Scientist: The target is an AAA family ATPase from Gammaproteobacteria: MKRVLIIGNSGSGKSWLSSRLSSLLQVKEVNLDSVVWEPGGYNQKRSQESIDRELEKLSTESSWVVEGVFGALAEKLVSSADTLIFLDLDWPLCEQSLLSRGSESSKQLDHELAEENFRALLKWASEYGSRTSKSSREFHHHLYAGFKGTKLHFTTREEVNAYVVSATC

The starting binder is a nanobody: QVQLVESGGGVVQPGRSLRLSCAASGFTVSKNLMGWYRQAPGKQRELVAYIRPDKNRRRYADSVKGRFTISRDNSKNTMYLQMNSLKPEDTAVYYCARIILNYIYRVYWGQGTQVTVSS

Predicted structure:
Amino acid sequence: MKRVLIIGNSGSGKSWLSSRLSSLLQVKEVNLDSVVWEPGGYNQKRSQESIDRELEKLSTESSWVVEGVFGALAEKLVSSADTLIFLDLDWPLCEQSLLSRGSESSKQLDHELAEENFRALLKWASEYGSRTSKSSREFHHHLYAGFKGTKLHFTTREEVNAYVVSATC
Amino acid sequence: QVQLVESGGGVVQPGRSLRLSCAASGFTVSKNLMGWYRQAPGKQRELVAYIRPDKNRRRYADSVKGRFTISRDNSKNTMYLQMNSLKPEDTAVYYCARIILNYIYRVYWGQGTQVTVSS
Repeated sequence: MKRVLIIGNSGSGKSWLSSRLSSLLQVKEVNLDSVVWEPGGYNQKRSQESIDRELEKLSTESSWVVEGVFGALAEKLVSSADTLIFLDLDWPLCEQSLLSRGSESSKQLDHELAEENFRALLKWASEYGSRTSKSSREFHHHLYAGFKGTKLHFTTREEVNAYVVSATC
Repeated sequence: QVQLVESGGGVVQPGRSLRLSCAASGFTVSKNLMGWYRQAPGKQRELVAYIRPDKNRRRYADSVKGRFTISRDNSKNTMYLQMNSLKPEDTAVYYCARIILNYIYRVYWGQGTQVTVSS
């Protein structure tokens, strides 16, 4: 297992699993958000051509762990992946995880805006199961169902934890 | 083609004033949440003031409240930061910013303008 793609909703534990697998496999870790935005995080969304070039570069590399909710980008990498992991946790579990991360907030102006954005994120993530976009449960399931390589479908945190424990052995 | 160009920085003595300008192109300043960030040497970039599109509501960090005023001129598509009673701790690179809050927190900013407050 050299090229691992992890998909699922916000709050499903994609980043947690990606970090563990990246360390275990000694391969680079890529968040699909970092493909969409210019390096340094703040200035500009990349052009579609730049996004496509980054995805093409990844598709030619021998090893990586890539995670994200953006099914349109995931779709372009799926043929290059040898393993696909779908973190298909129910919304209450994802919501609990998101809420726990949002509870440690600064008192500065950044905090005020971060809290406003967090409420928008919660709303967007709550719609994962009902959306029809490529960042939806329906589309992620479609990618999973059609994948021909090694694939793993997790619906509980216990399954994910057990997988990580078995991989360390 | 979003562009933000800051100007008005310089070297001033403590207690003096400066006005920073931010010329924007590729979007309408009055329709966006706009802000000023600053980054002092060895420090993290921090938001010091912002202005909302609805009714021009303004907010300030405690460290600048009462001394700094954020404003905009819609006819020039320009945002300003009036900085009064400047202190050495205000020394930083100042960045004009467009702030997007739609479930993915994003900030677009320009190259920055240096403000140095020293005796």

How does it sit?

Colleague: Its CDR2 and CDR3 loops lie against the target helix bearing E112, L113, E116 and N117, and CDR3 also reaches the target loop around W37 and N43. Numbering is sequential along each chain, not by an antibody scheme. Every structure and outcome here is predicted rather than measured.

Scientist: Tell me if Y50A/Y108R compromises binding. Binder Y50 touches target L109 and L113 and hydrogen-bonds to E112, while binder Y108 rests on target N43 and Q44.

Colleague: Yes, predicted binding is compromised, and the start remains the incumbent. No reliable pose emerges. Losing two aromatic surfaces may be the cost.

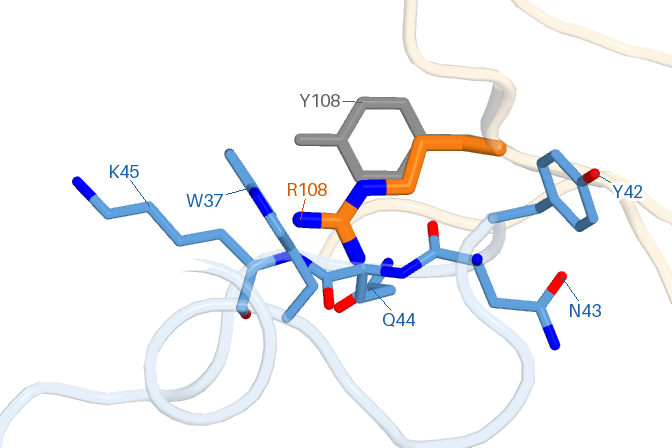
Y108R is laid onto the earlier pose near target N43 and Q44, with the old side chain gray, the new one orange and target residues blue. In every panel, a dashed line is a polar contact in that particular model; the text counts only contacts that most of the models share.

Scientist: Choose one label for R59E/Y103S/Y108L: beneficial, detrimental, or neutral. Binder R59 forms a salt bridge with target E112, Y103 covers target A120, L121 and W124, and Y108 meets target N43 and Q44.

Colleague: Detrimental, by prediction, with no dependable placement. Glutamate probably repels target E112, and serine offers little to a hydrophobic patch.

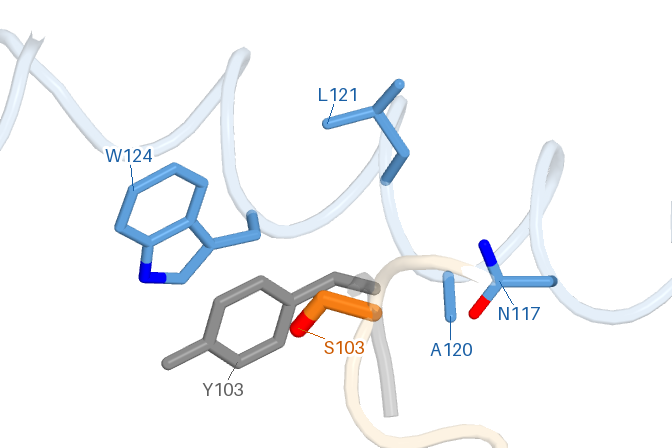
Y103S is overlaid on the earlier pose beside target A120, L121 and W124.

Scientist: Could R52H/R59H/L101A give a tighter hold? The arginines pair with target E116 and E112, and the leucine touches target L113, E116 and N117.

Colleague: No, the predicted hold is looser and the pose uncertain. Mostly uncharged histidines likely forfeit the salt bridges, while alanine removes packing surface.

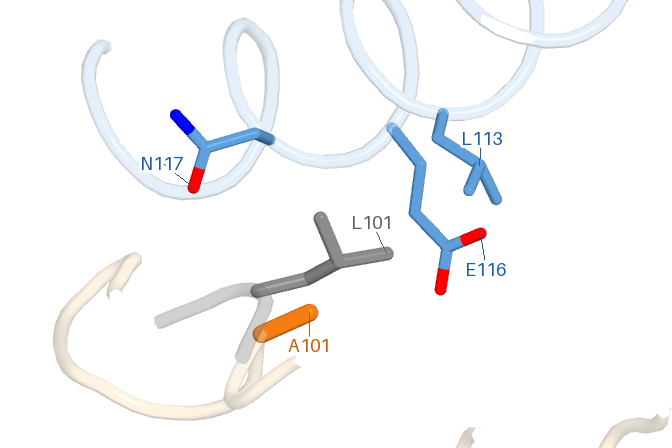
L101A is overlaid on the earlier pose beside target L113, E116 and N117.

Scientist: I'm curious whether N102D/I104L/R106F holds the target more firmly than the incumbent does. Binder N102 has a backbone hydrogen bond with target N117, I104 grazes target W37 and N117, and R106 lies on W37.

Colleague: Yes, more firmly in the prediction, making it the incumbent. L104 nestles against target W37 and F70, F106 against target W37 and K45, and D102 keeps the backbone bond. Better hydrophobic packing plausibly helps, though no mutation is isolated.

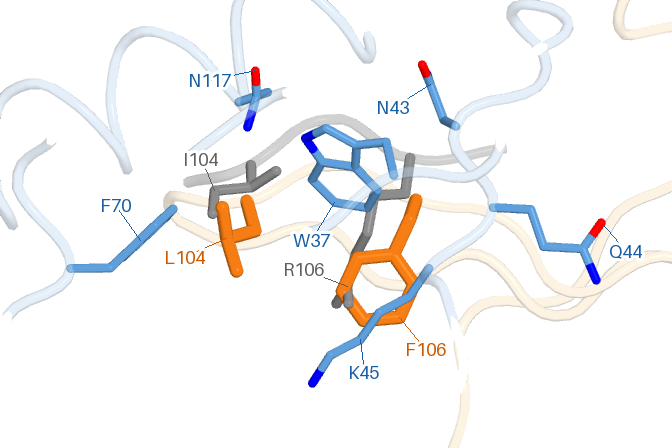
R106F and I104L appear with target W37, K45 and F70.

Scientist: Describe the binding consequence of L104D/Y105H or two. Binder L104 meets target W37 and F70, and Y105 meets target N43, L113 and N117.

Colleague: Steep decline, as computed, without a trustworthy pose. Burying aspartate's charge against aromatic rings is probably costly, and histidine offers less surface than tyrosine.

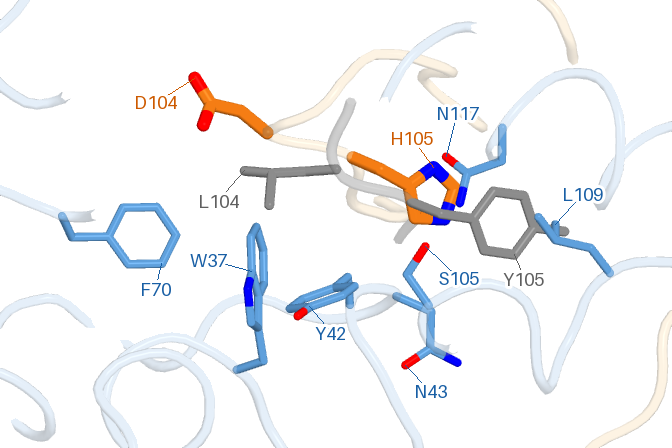
Y105H and L104D appear with target W37, N43, F70 and N117.

Scientist: Tell me if Y50D/F106Q/V107T compromises binding. Binder Y50 contacts target L109, E112 and L113, F106 covers target W37 and K45, and V107 pairs backbones with target N43.

Colleague: Yes, predicted binding is badly compromised, and the placement is unresolved. Aspartate may repel target E112, and glutamine may cover W37 poorly.

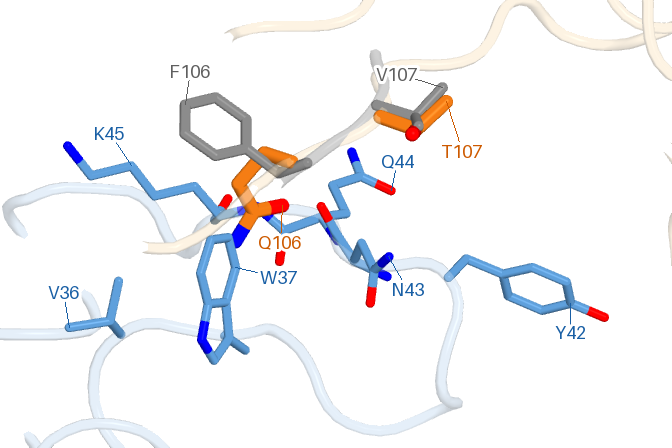
F106Q and V107T are overlaid on the earlier pose near target W37, N43 and K45.

Scientist: Is R59S/I99P/F106W beneficial, detrimental, or neutral? Binder R59 pairs with target E112, I99 grazes target L113, and F106 rests on target W37 and K45.

Colleague: Strongly detrimental in the prediction, with no convincing pose. Serine cannot keep the salt bridge, proline may distort CDR3, and tryptophan may be too bulky.

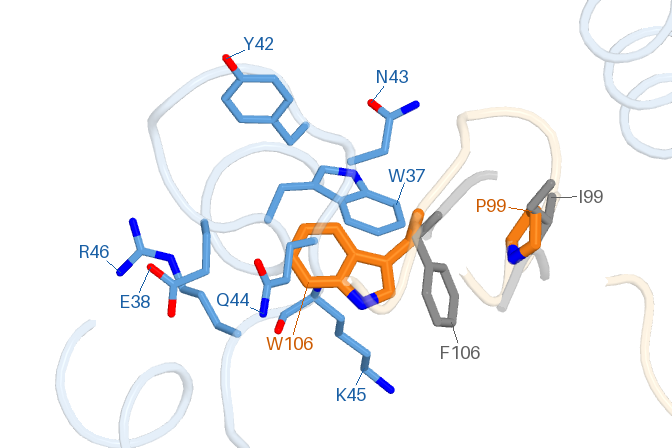
F106W and I99P are overlaid on the earlier pose, with target W37, N43 and K45 drawn.

Scientist: Could R52W/Y103F tighten the hold? Binder R52 pairs with target E116, while Y103 covers target L121 and W124 and has a backbone bond with N117.

Colleague: No, a far looser hold is expected, and no clear pose forms. Losing the arginine's charge is the larger chemical change, but the tyrosine hydroxyl could matter too.

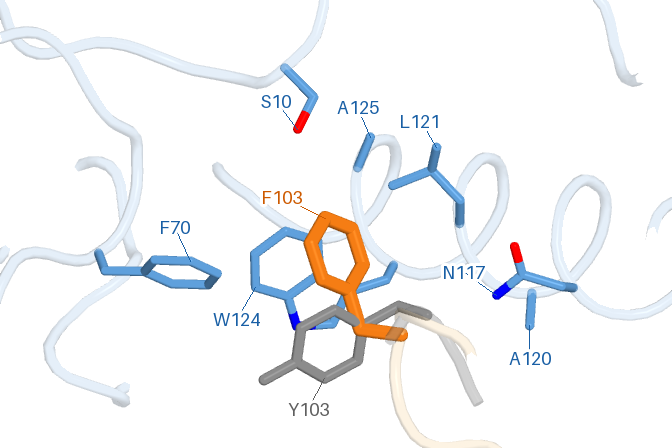
Y103F is overlaid on the earlier pose near target F70, L121 and W124.

Scientist: I wonder whether Y50E/D102M leaves the target more firmly bound. Binder Y50 contacts target L109, E112 and L113, and D102 has its backbone bond with target N117.

Colleague: No, far less firmly, as modelled, with the placement in doubt. An acid near target E112 again looks unfavorable, though methionine's share is unknown.

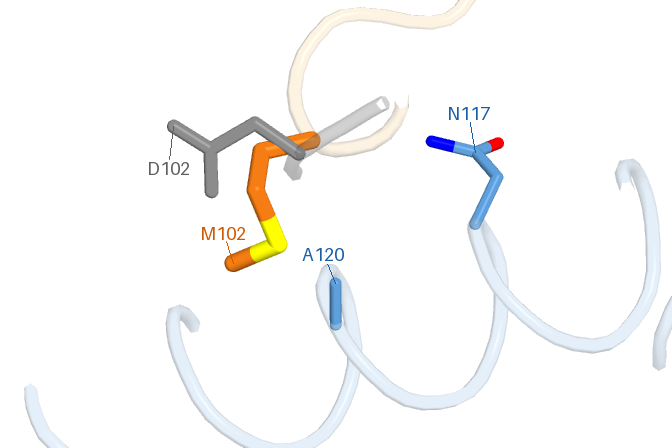
D102M is overlaid on the earlier pose beside target N117 and A120.

Scientist: Sum up the binding consequence of D102N/V107I. Binder D102 and V107 have backbone bonds with target N117 and N43, respectively.

Colleague: A large predicted improvement, and a new incumbent. I107 keeps its bond and also presses against target N43, while N102 only brushes target N117 and A120. Binder Y105 gains a backbone bond with N43. Isoleucine may seat CDR3 better on that loop, although both mutations arrive together.

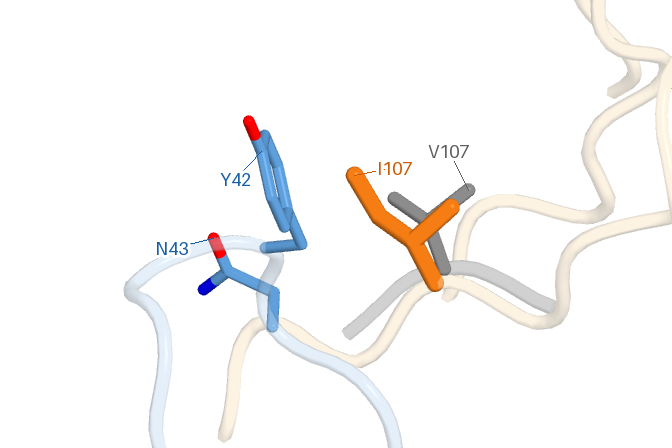
V107I appears with target Y42 and N43.

Scientist: Tell me if R59Q/L104F/F106V compromises binding. Binder R59 pairs with target E112, L104 touches target W37 and F70, and F106 now covers target V36, W37 and K45.

Colleague: Yes, severely, by prediction. F104 adds contacts with target W124 and N43, but Q59 scarcely reaches target E112 and V106 retains only W37. The lost salt bridge and loop coverage probably outweigh the gains.

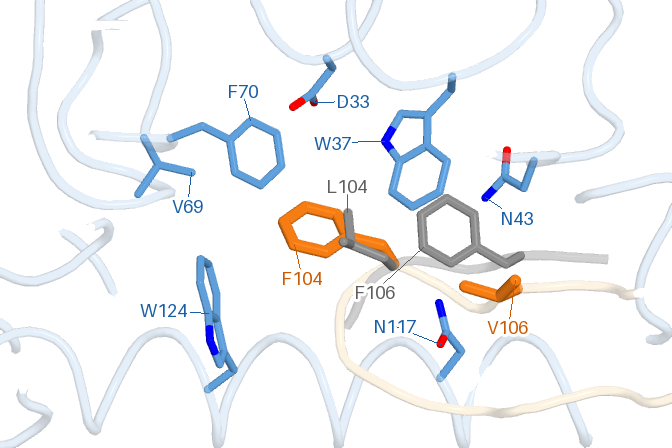
L104F and F106V appear with target W37, N43, F70 and W124.

Scientist: Label N56G/Y103H/F106R beneficial, detrimental, or neutral. Binder N56 has no stable contact, Y103 meets target F70, N117, L121 and W124, and F106 covers target V36, W37 and K45.

Colleague: Detrimental, as computed. H103 keeps only target L121 and W124, and R106 stays on target W37 but brings positive charge near K45. Reduced packing and repulsion may outweigh a new hydrogen bond from binder Y37 to target Q108.

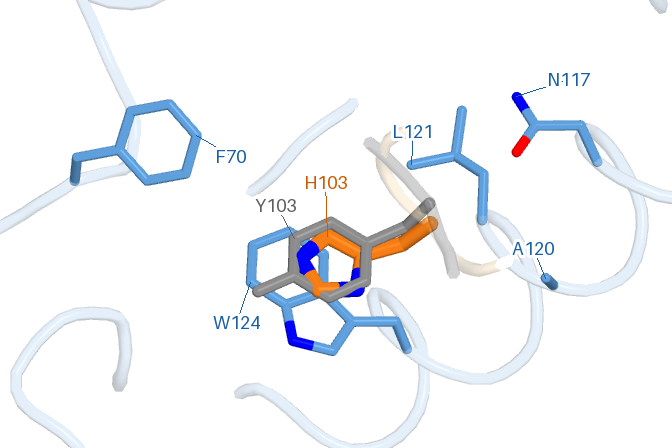
Y103H appears with target F70, N117, L121 and W124.

Scientist: Could Y103V/F106V give a tighter hold? Those binder rings cover the target patches around W124 and W37, respectively.

Colleague: No, the predicted hold is much looser, with no credible pose. Valine is hydrophobic but probably too short to replace these rings.

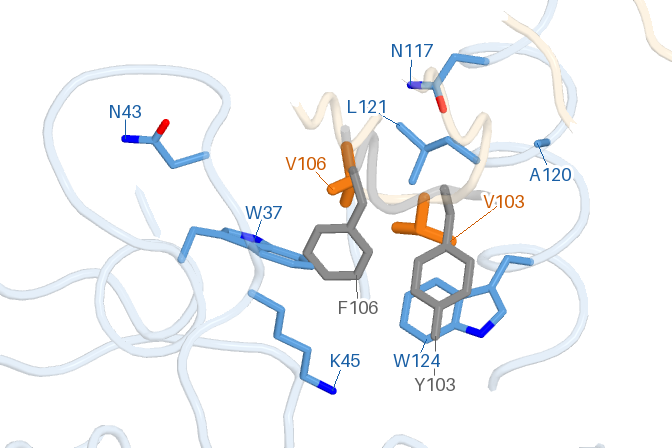
Y103V and F106V appear with target W37, K45, L121 and W124.

Scientist: I'm curious whether S30R/D54G/N102D binds more firmly than the incumbent. Binder S30 and D54 make no lasting contact, and N102 brushes target N117 and A120.

Colleague: Yes, more firmly in the prediction, so it becomes the incumbent. D102 regains the backbone bond with target N117, binder R52 adds a salt bridge to target E112, and binder Y37 bonds to target Q108. These gains may help, but the contacts don't reveal which mutation is responsible. R30 and G54 stay off the target, and improved rounds have swapped position 102 in both directions.

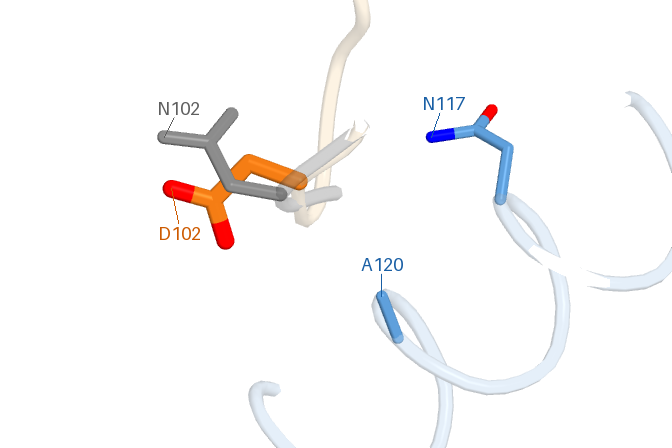
N102D appears with target N117 and A120.

Scientist: Briefly, what is the binding consequence of F106R/I107V? Binder F106 covers target V36, W37 and K45, while I107 pairs backbones with target N43 and touches Q108.

Colleague: A steep predicted decline. R106 retains only target W37, and V107 merely skims target Y42, N43 and Q44. Framework hydrogen bonds to target Y42 and Q108 also vanish, suggesting that the replaced pair helps seat the wider interface.

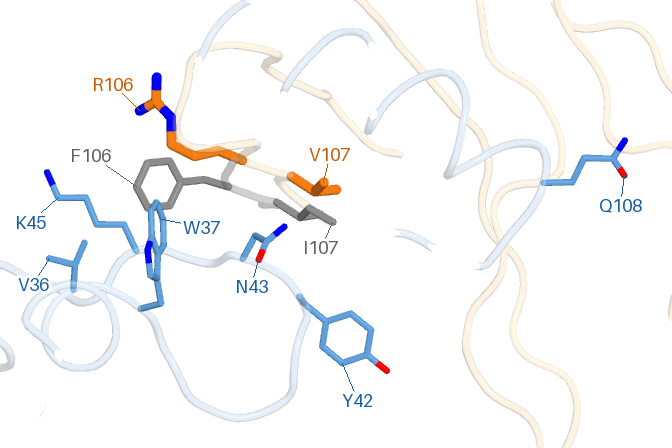
I107V and F106R appear with target V36, W37, N43, K45 and Q108.

Scientist: Tell me if R30S/Y103H/F106R compromises binding. Binder R30 has no consistent contact, Y103 covers target F70, L121 and W124, and F106 covers target V36, W37 and K45.

Colleague: Yes, predicted binding suffers greatly. H103 loses target F70, and R106 loses packing against target V36 and K45. Thinner coverage of both patches is the likely cause, though a contribution from position 30 remains possible.

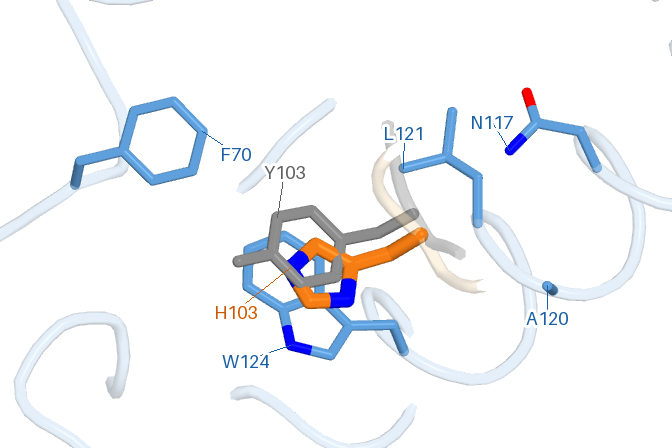
Y103H is shown beside target F70, L121 and W124.

Scientist: Which design is best overall?

Colleague: The incumbent, which carries S30R/D54G/N102D/I104L/R106F/V107I and is predicted to bind far better than the start, with a confidently modelled interface: QVQLVESGGGVVQPGRSLRLSCAASGFTVRKNLMGWYRQAPGKQRELVAYIRPGKNRRRYADSVKGRFTISRDNSKNTMYLQMNSLKPEDTAVYYCARIILDYLYFIYWGQGTQVTVSS

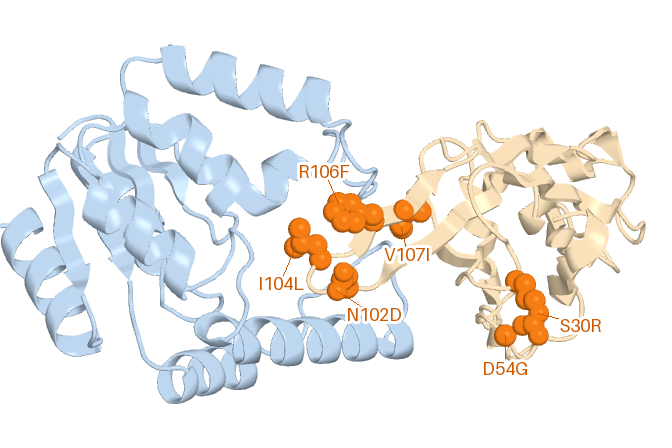
The whole final complex shows the target in pale blue and the binder in pale orange, with side chains that differ from the start as orange spheres.

Scientist: What does this target want from a binder?

Colleague: The predictions favor a hydrophobic, aromatic CDR3. That means tyrosine at 103 against target F70, L121 and W124, leucine at 104 against target W37 and F70, and phenylalanine at 106 across target V36, W37 and K45. Binder Y105 spans target N43 and N117, I107 pairs backbones with N43, and L101 covers target L113.

In CDR2, they favor arginines at 52 and 59 facing the target's acidic E112 and E116, and tyrosine at 50 for both packing and hydrogen bonding. Binder framework residues Y37, Q39, R45 and W109 add support around target Y42 and Q108, and position 102 accepts aspartate or asparagine.

They disfavor acids at binder positions 50, 59 and 104, loss of those arginines, smaller residues at 103, and small, polar or positive ones at 106, where even tryptophan appears only in a weaker variant. Because every round combines mutations, each single-position preference remains an inference.